The starting design is a helical minibinder of 94 residues, modelled against a ComF family protein from Massilicoli timonensis. No binding was measured: every structure and outcome described here comes from computational prediction.

Target sequence: MRKLTLKIGKLKQDRTSYMTAFWLWIRQIGKRRPIPFCRICIGELDRAQPLCSYLFSKEVICHVCKETYFHCIYQKLTLSQYPMWALYTYDDALESLIYRYKEQRDIALAPVFLHDFRHKIERRYADHTIVTMPSSEAKIKERGFHHLEEMLKEIRLPICPCLRKTAPIKQAKQGKKRRLEIAAYIELDPNLALPDTALLLFDDVCTSGSTLRAACELLKQHPYPIEVLVLSVHPLYVENCGQF

Starting binder sequence: SNVDALKVVLKAAKDHLALAKNDDHDKVDEVTSELMLLAGYNEQVHFLIRFIVMVYRPYTADPSNKKPLIELLKEFIAAARERIAEEEAKEAAQ

Predicted starting complex, target first:
Amino acid sequence: MRKLTLKIGKLKQDRTSYMTAFWLWIRQIGKRRPIPFCRICIGELDRAQPLCSYLFSKEVICHVCKETYFHCIYQKLTLSQYPMWALYTYDDALESLIYRYKEQRDIALAPVFLHDFRHKIERRYADHTIVTMPSSEAKIKERGFHHLEEMLKEIRLPICPCLRKTAPIKQAKQGKKRRLEIAAYIELDPNLALPDTALLLFDDVCTSGSTLRAACELLKQHPYPIEVLVLSVHPLYVENCGQF
Amino acid sequence: SNVDALKVVLKAAKDHLALAKNDDHDKVDEVTSELMLLAGYNEQVHFLIRFIVMVYRPYTADPSNKKPLIELLKEFIAAARERIAEEEAKEAAQ
């Protein structure tokens, strides 16, 4: 589907097809029949569904989009001596999809990210409480939703929002003053008690791991196990940590 | 409501028509972002917004597509208006 723009000819040649499709689907608004379309590419899902698949499993993306955007590694790594599992490679394809989700505010994409691992997450972490990496309050307001909480909405584990971003700390300008460095700072919310459970720290992307390490440092006094789960990890992190 | 959902689709077609007329292709992401918020969790509306974007974006690189794209978006607007009128008539008859 990413290659559609490279192969499209003159619009005049495609116009009747697009109008026919638009009429077909605008007439479906308000009808209770499900639209069997991929949340990413709007292509058809699977045509030949057994009845029990229809009743028990709702596909959210087509096979092509799954192969395009989700390069599964499902790899055990470490972060500050804690176990960390990463589900997918953070590559250009997944980066573009996360951009659509977060910056284009496409909240309907939220279930596509964790869907294939939903039950495995629930089983592996049944005794854990999820601690989400924080977003700034300004970013949540601008976006209209908390992107990590929406991804986790169908994961039946408790969430403790005990981490928050502080106000940006502006550094004094020194030497070459062409940029302001605003350090993203994370703290424990002093008004929230940590639960008496193991903790699962969750983020969508691990690049260098520095923000996740800061969160782990804040939680290090917790008397129960801490594990880390990331939707995706940059390949350079795997190269550096894959030997450990 | 169905009428509210159809009005978001109408707005999507109208917003993209304005972008096409003004060659404001750089603003597609911003416009789409606002439309997706209005659509909420209505999967049918998300599908139609996505469809409009996937029709719009590939044809912006070739200037010869501008007039056909404008005409197609006008047809989408007319279709959305017709569907809204149908739904309003149904509600009035109930």

The binder's third and fourth helices cover a largely hydrophobic face of the target, with binder F47, L48, F51, L72 and F76 lying against a surface that includes target Y18, M19, F22, W25 and I26. Its second helix meets a more polar stretch, target E103 to I107, and its first helix contributes L6 and V9 at the margin. Each variant edits the binder and is compared with the incumbent, the best design so far.

The first variant combines S33I and R50F. In helix 2, S33 hydrogen-bonds to target R105 and the backbone of E103; in helix 3, R50 forms a salt bridge with target D106 and lies against I42 and R100. The predicted outcome is a decline in binding. I33 rests against target R105, and F50 against R100 and D106, without those polar bonds. Greasy side chains probably suit this charged patch poorly, though the two edits cannot be judged separately.

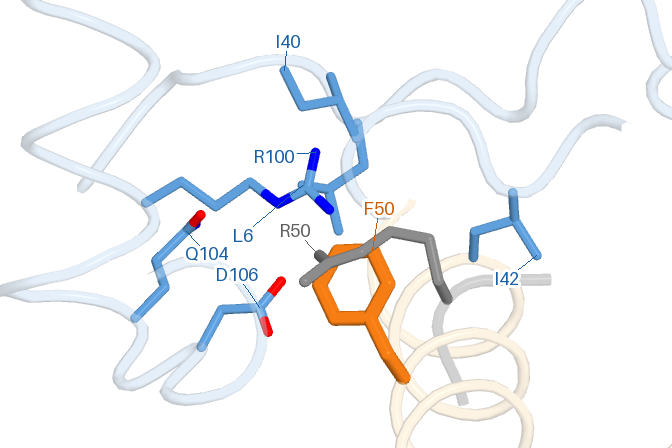
R50F beside target R100 and D106, with the old side chain in gray, the new one in orange and target residues in blue. Only one of the repeated predictions is pictured each time, with dashes for its possible hydrogen bonds; a bond that most other predictions lack is treated as absent in the text.

Y41R replaces a helix 2 tyrosine that leans on target I107 and hydrogen-bonds to E150. Binding is predicted to improve relative to the starting design. The arginine keeps the I107 contact and forms a salt bridge with E150. That charge pairing plausibly outweighs the nearby positive charge of target K153 and the contacts that binder Y59 loses elsewhere. The Y41R design becomes the incumbent.

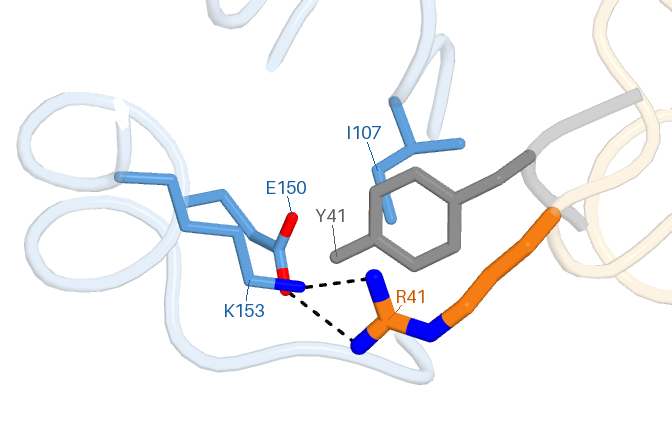
Y41R with target I107, E150 and K153.

M54I alters a helix 3 methionine that touches target L6 and I42. With this edit, the modelled complex holds about as well as before. Isoleucine keeps I42 and trades L6 for C41, apparently exchanging one hydrophobic contact for a comparable one. The incumbent stays.

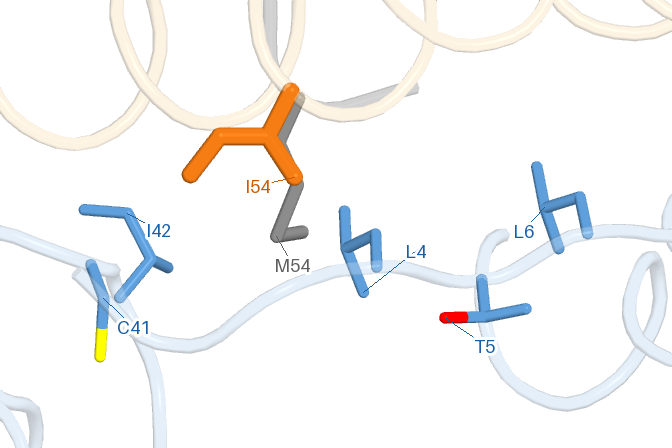
M54I with target L6, C41 and I42.

In helix 4, L72F changes a leucine seated against target Y18 and M19. For this variant, predicted binding deteriorates. The ring keeps both neighbours and reaches target R15, but binder L69 parts from target L11. The extra bulk may disturb how the helix sits, and the edit is dropped.

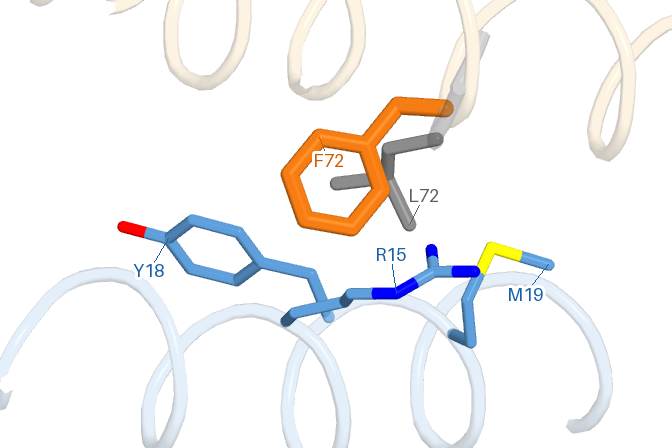
L72F with target R15, Y18 and M19.

M36V and R41K arrive together in helix 2, where M36 lies along target R105 and D106, and R41 pairs with E150. Carrying both, the binder is predicted to be greatly impaired relative to the incumbent. K41 preserves the salt bridge, while V36 loses D106, and binder D29 and S33 lose their hydrogen bonds to target Q104 and E103. A loosened helix 2 is a possible cause, but neither edit can be singled out.

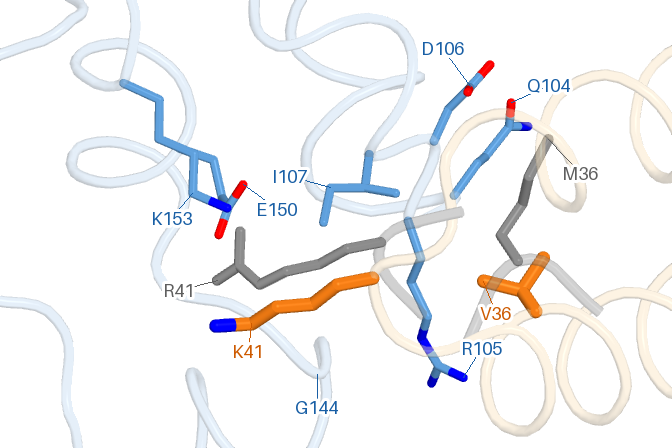
R41K and M36V with target R105, D106, I107 and E150.

The next variant pairs L37I, at a helix 2 leucine resting on target R105, with E71Q, at a helix 4 glutamate that only grazes target R15. The computed outcome is a decline in binding. Both new residues keep much the same neighbours, yet binder E34 loses its salt bridge to R105 and binder S33 leaves target Q104. Isoleucine branches close to the backbone and may shift helix 2, although E71Q could also contribute.

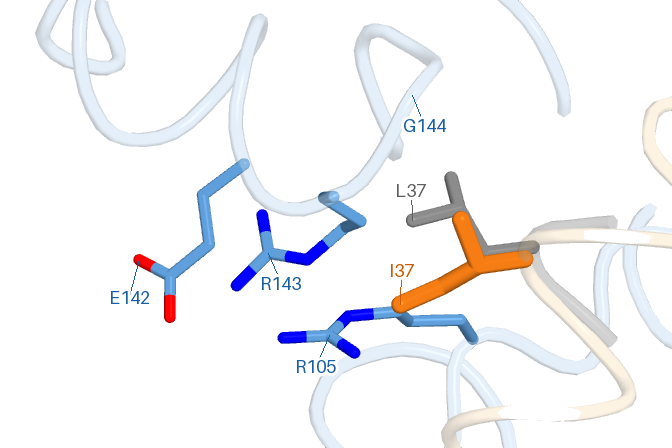
L37I with target R105, R143 and G144.

A80M lengthens a helix 4 alanine that scarcely reaches target I26. The prediction is for essentially unchanged binding. Methionine settles against target F22 and I26, while binder L6 loses I26, so the gain may be offset. The edit is not kept.

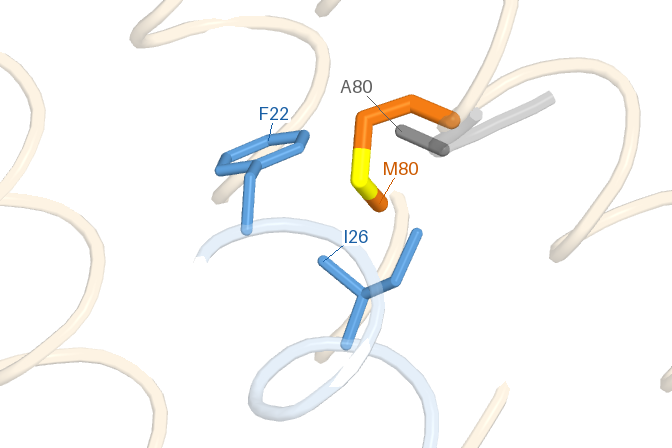
A80M with target F22 and I26.

R41H exchanges the arginine that contacts target I107 and pairs with E150. Owing to this edit, the complex is predicted to weaken. Histidine still touches I107 but offers E150 a hydrogen bond in place of the salt bridge. It is shorter and mostly uncharged at neutral pH, which supports the inference that length and positive charge help here.

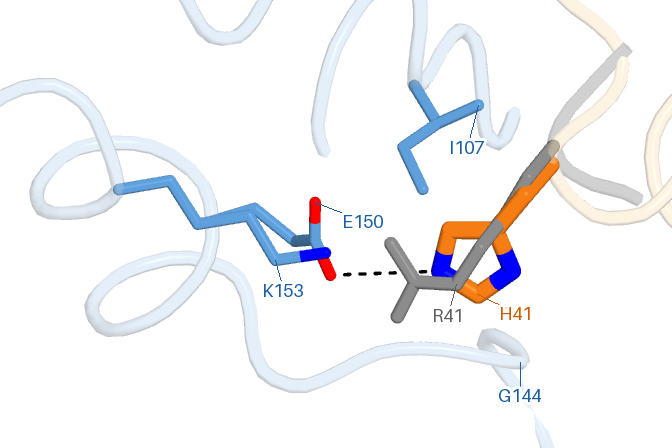
R41H with target I107, E150 and K153.

R41F revisits that partner of target E150, together with V55L, at a helix 3 valine touching target Y18. For this variant, predicted binding deteriorates sharply. F41 retains I107 but has no polar group for E150; L55 stays on Y18, while binder I52 loses target F22. The missing charge pair fits the histidine result, though the larger leucine may share responsibility.

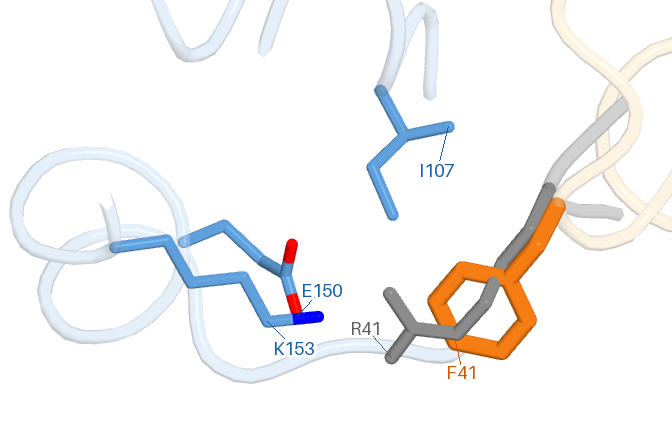
R41F with target I107, E150 and K153.

V9Y enlarges a helix 1 valine that contacts target F22. Carrying it, the binder is expected to bind less well than the incumbent. Tyrosine reaches both F22 and I26, but binder I52 loses F22, and binder N65 and L69 lose target L11. The ring seems to win its own contacts by displacing others.

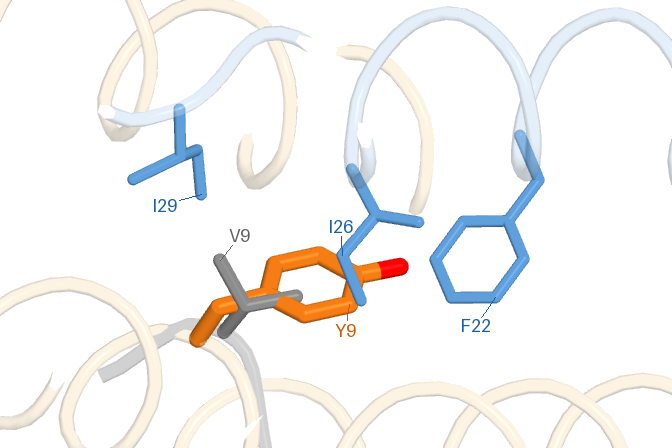
V9Y with target F22, I26 and I29.

Another variant joins N2F, at a helix 1 asparagine on the fringe of target I29 and G30, with L37D, at the leucine against target R105. The predicted outcome is a large decline in binding. F2 touches G30 and D37 forms a salt bridge to R105, but binder S33 and E34 both lose their bonds to that arginine. The aspartate may compete with its own neighbours while giving up leucine's hydrophobic surface; the share due to N2F is unknown.

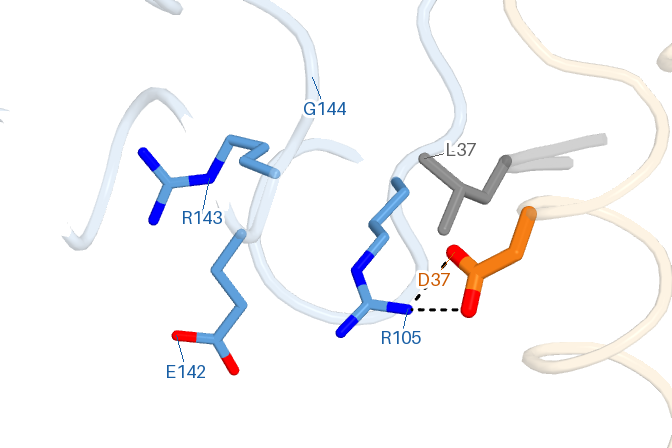
L37D with target R105, R143 and G144.

S33F and L72I change the serine bonded to target E103 and R105 and the leucine on target Y18 and M19. Binding is predicted to be much weaker than the incumbent's. F33 merely leans on R105, and binder E34 and L37 both lose that residue. I72 touches target R15 and M19 but leaves Y18. As with S33I, a larger nonpolar group at position 33 accompanies lost polar bonds, though again a second edit clouds the cause.

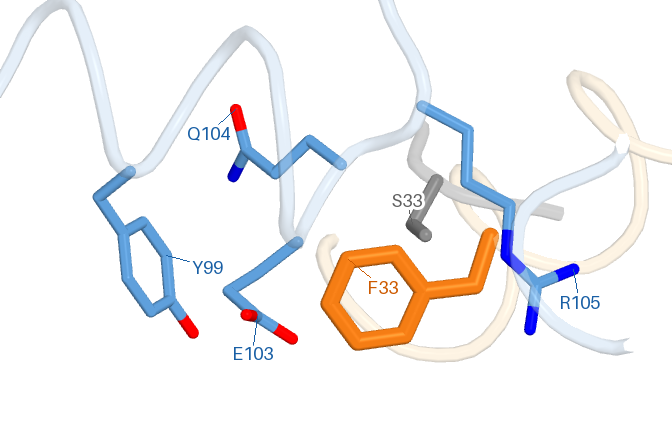
S33F with target E103, Q104 and R105.

E75Q neutralizes a helix 4 glutamate that bridges to target R15 and lies against M19. With this edit, the modelled complex remains about as strong. Glutamine loses the bridge and only brushes M19, while binder L72 picks up R15. The charge pair therefore appears dispensable, and the incumbent stays.

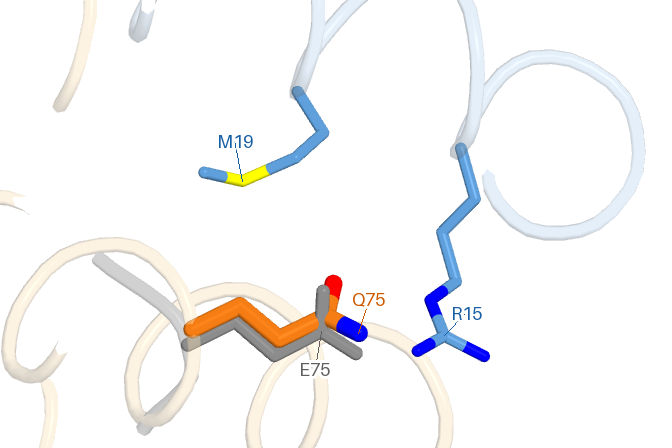
E75Q with target R15 and M19.

P58R replaces a helix 3 proline that has only marginal contact with target G9. For this variant, predicted binding persists about unchanged. The new residue hydrogen-bonds to target Y18, Q13 and the backbone of L11, but binder N65 and L69 slip off L11. These gains and losses may cancel, and the edit is set aside.

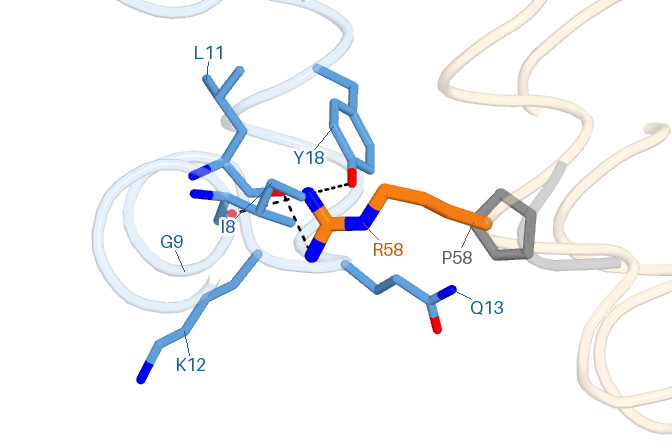
P58R with target L11, Q13 and Y18.

M54L and L72I alter the methionine on target L6 and I42 and the leucine on target Y18 and M19. Carrying both, the binder is predicted to bind about as well as the incumbent, which stays. L54 keeps only I42, and I72 shifts to target L11 and R15. Both positions seem to tolerate similarly sized aliphatic residues. This also points to S33F as the likelier cause of the earlier large decline alongside L72I.

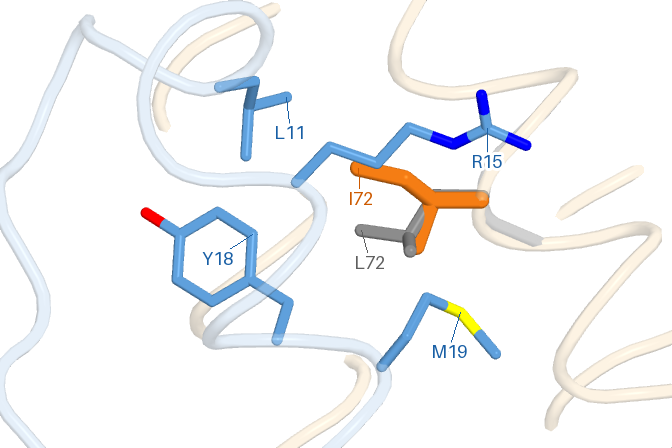
L72I with target L11, R15, Y18 and M19.

E43A removes a loop glutamate paired with target R39, while R50E reverses the charge of an arginine that here bonds to target D106 and Q104 and sits near R100. The computed outcome is a steep decline in binding. A43 makes only glancing contacts. E50 gains a salt bridge to R100 but now faces the like charge of D106. Pairing with D106 may be the better arrangement, although the lost R39 bridge could also explain the fall.

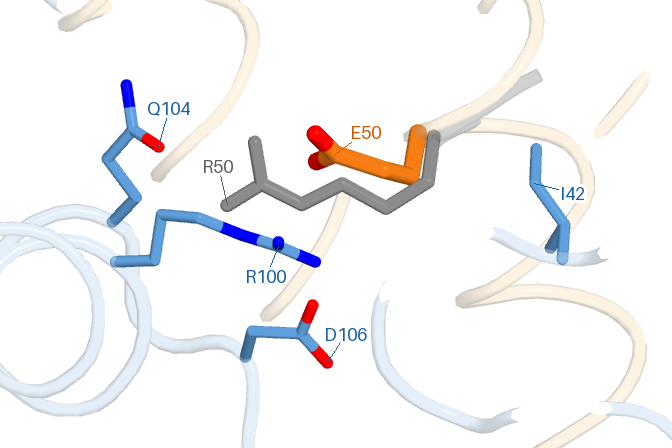
R50E with target R100, Q104 and D106.

F47L and L48P edit the beginning of helix 3, where F47 lies against target W25 and I42, and L48 against F22, W25, I26 and I29. Binding is predicted to improve relative to the incumbent. L47 touches W25 and F37, and P48 keeps all of its predecessor's partners except I29. Meanwhile binder L37 gains a backbone-to-backbone hydrogen bond with target R105 and a contact with I107, although binder D29 and S33 lose hydrogen bonds to target Q104 and E103. Proline is often tolerated in a helix's first turn, and the smaller side chains may let the binder reseat. Neither edit is tested alone, and both are kept.

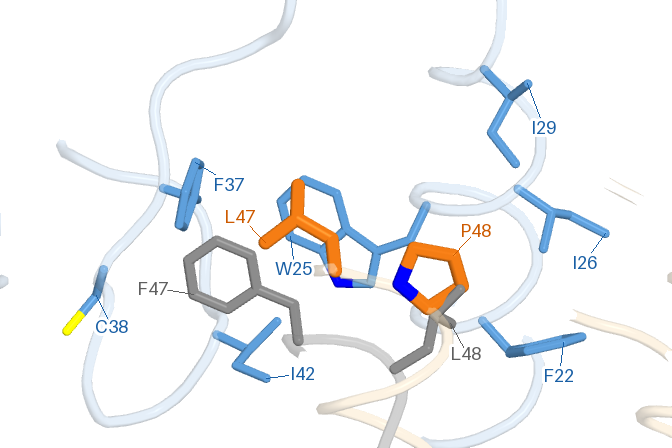
L48P and F47L with target F22, W25, I26 and F37.

The best design overall carries Y41R, F47L and L48P. Its predicted binding is far better than that of the starting design, and its interface is modelled with confidence.

Final binder sequence: SNVDALKVVLKAAKDHLALAKNDDHDKVDEVTSELMLLAGRNEQVHLPIRFIVMVYRPYTADPSNKKPLIELLKEFIAAARERIAEEEAKEAAQ

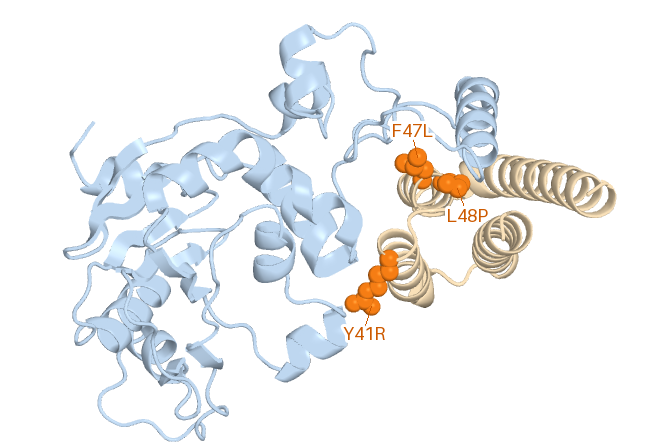
The whole final complex, with the target in pale blue, the binder in pale orange and the side chains that differ from the start as orange spheres.

Against this target, the predictions favor close hydrophobic cover of target Y18, M19, F22, W25 and I26. Binder F51 and F76 supply aromatic surface, though neither was varied, and the compact pair L47 and P48 is preferred to the original. Valine at binder position 9 and a medium aliphatic residue at 72 fare better than aromatic rings, while position 54 accepts several aliphatic shapes. Extra contacts from positions 58 and 80 bring no predicted gain, and the charge at 75 seems optional.

At the polar patch, the predictions favor keeping binder S33, E34 and L37 around target R105, M36 against target D106, and R50 paired with that aspartate, although the evidence comes from combined edits. Arginine is the favored residue at binder position 41. In the final model it hydrogen-bonds to the backbone of target G144 instead of pairing with E150, so its reach and hydrogen-bond donors may matter as much as any one salt bridge. The changes to avoid are bulky nonpolar groups at 33, loss of positive charge at 41 or 50, and new contacts that displace the bonds already holding target R105.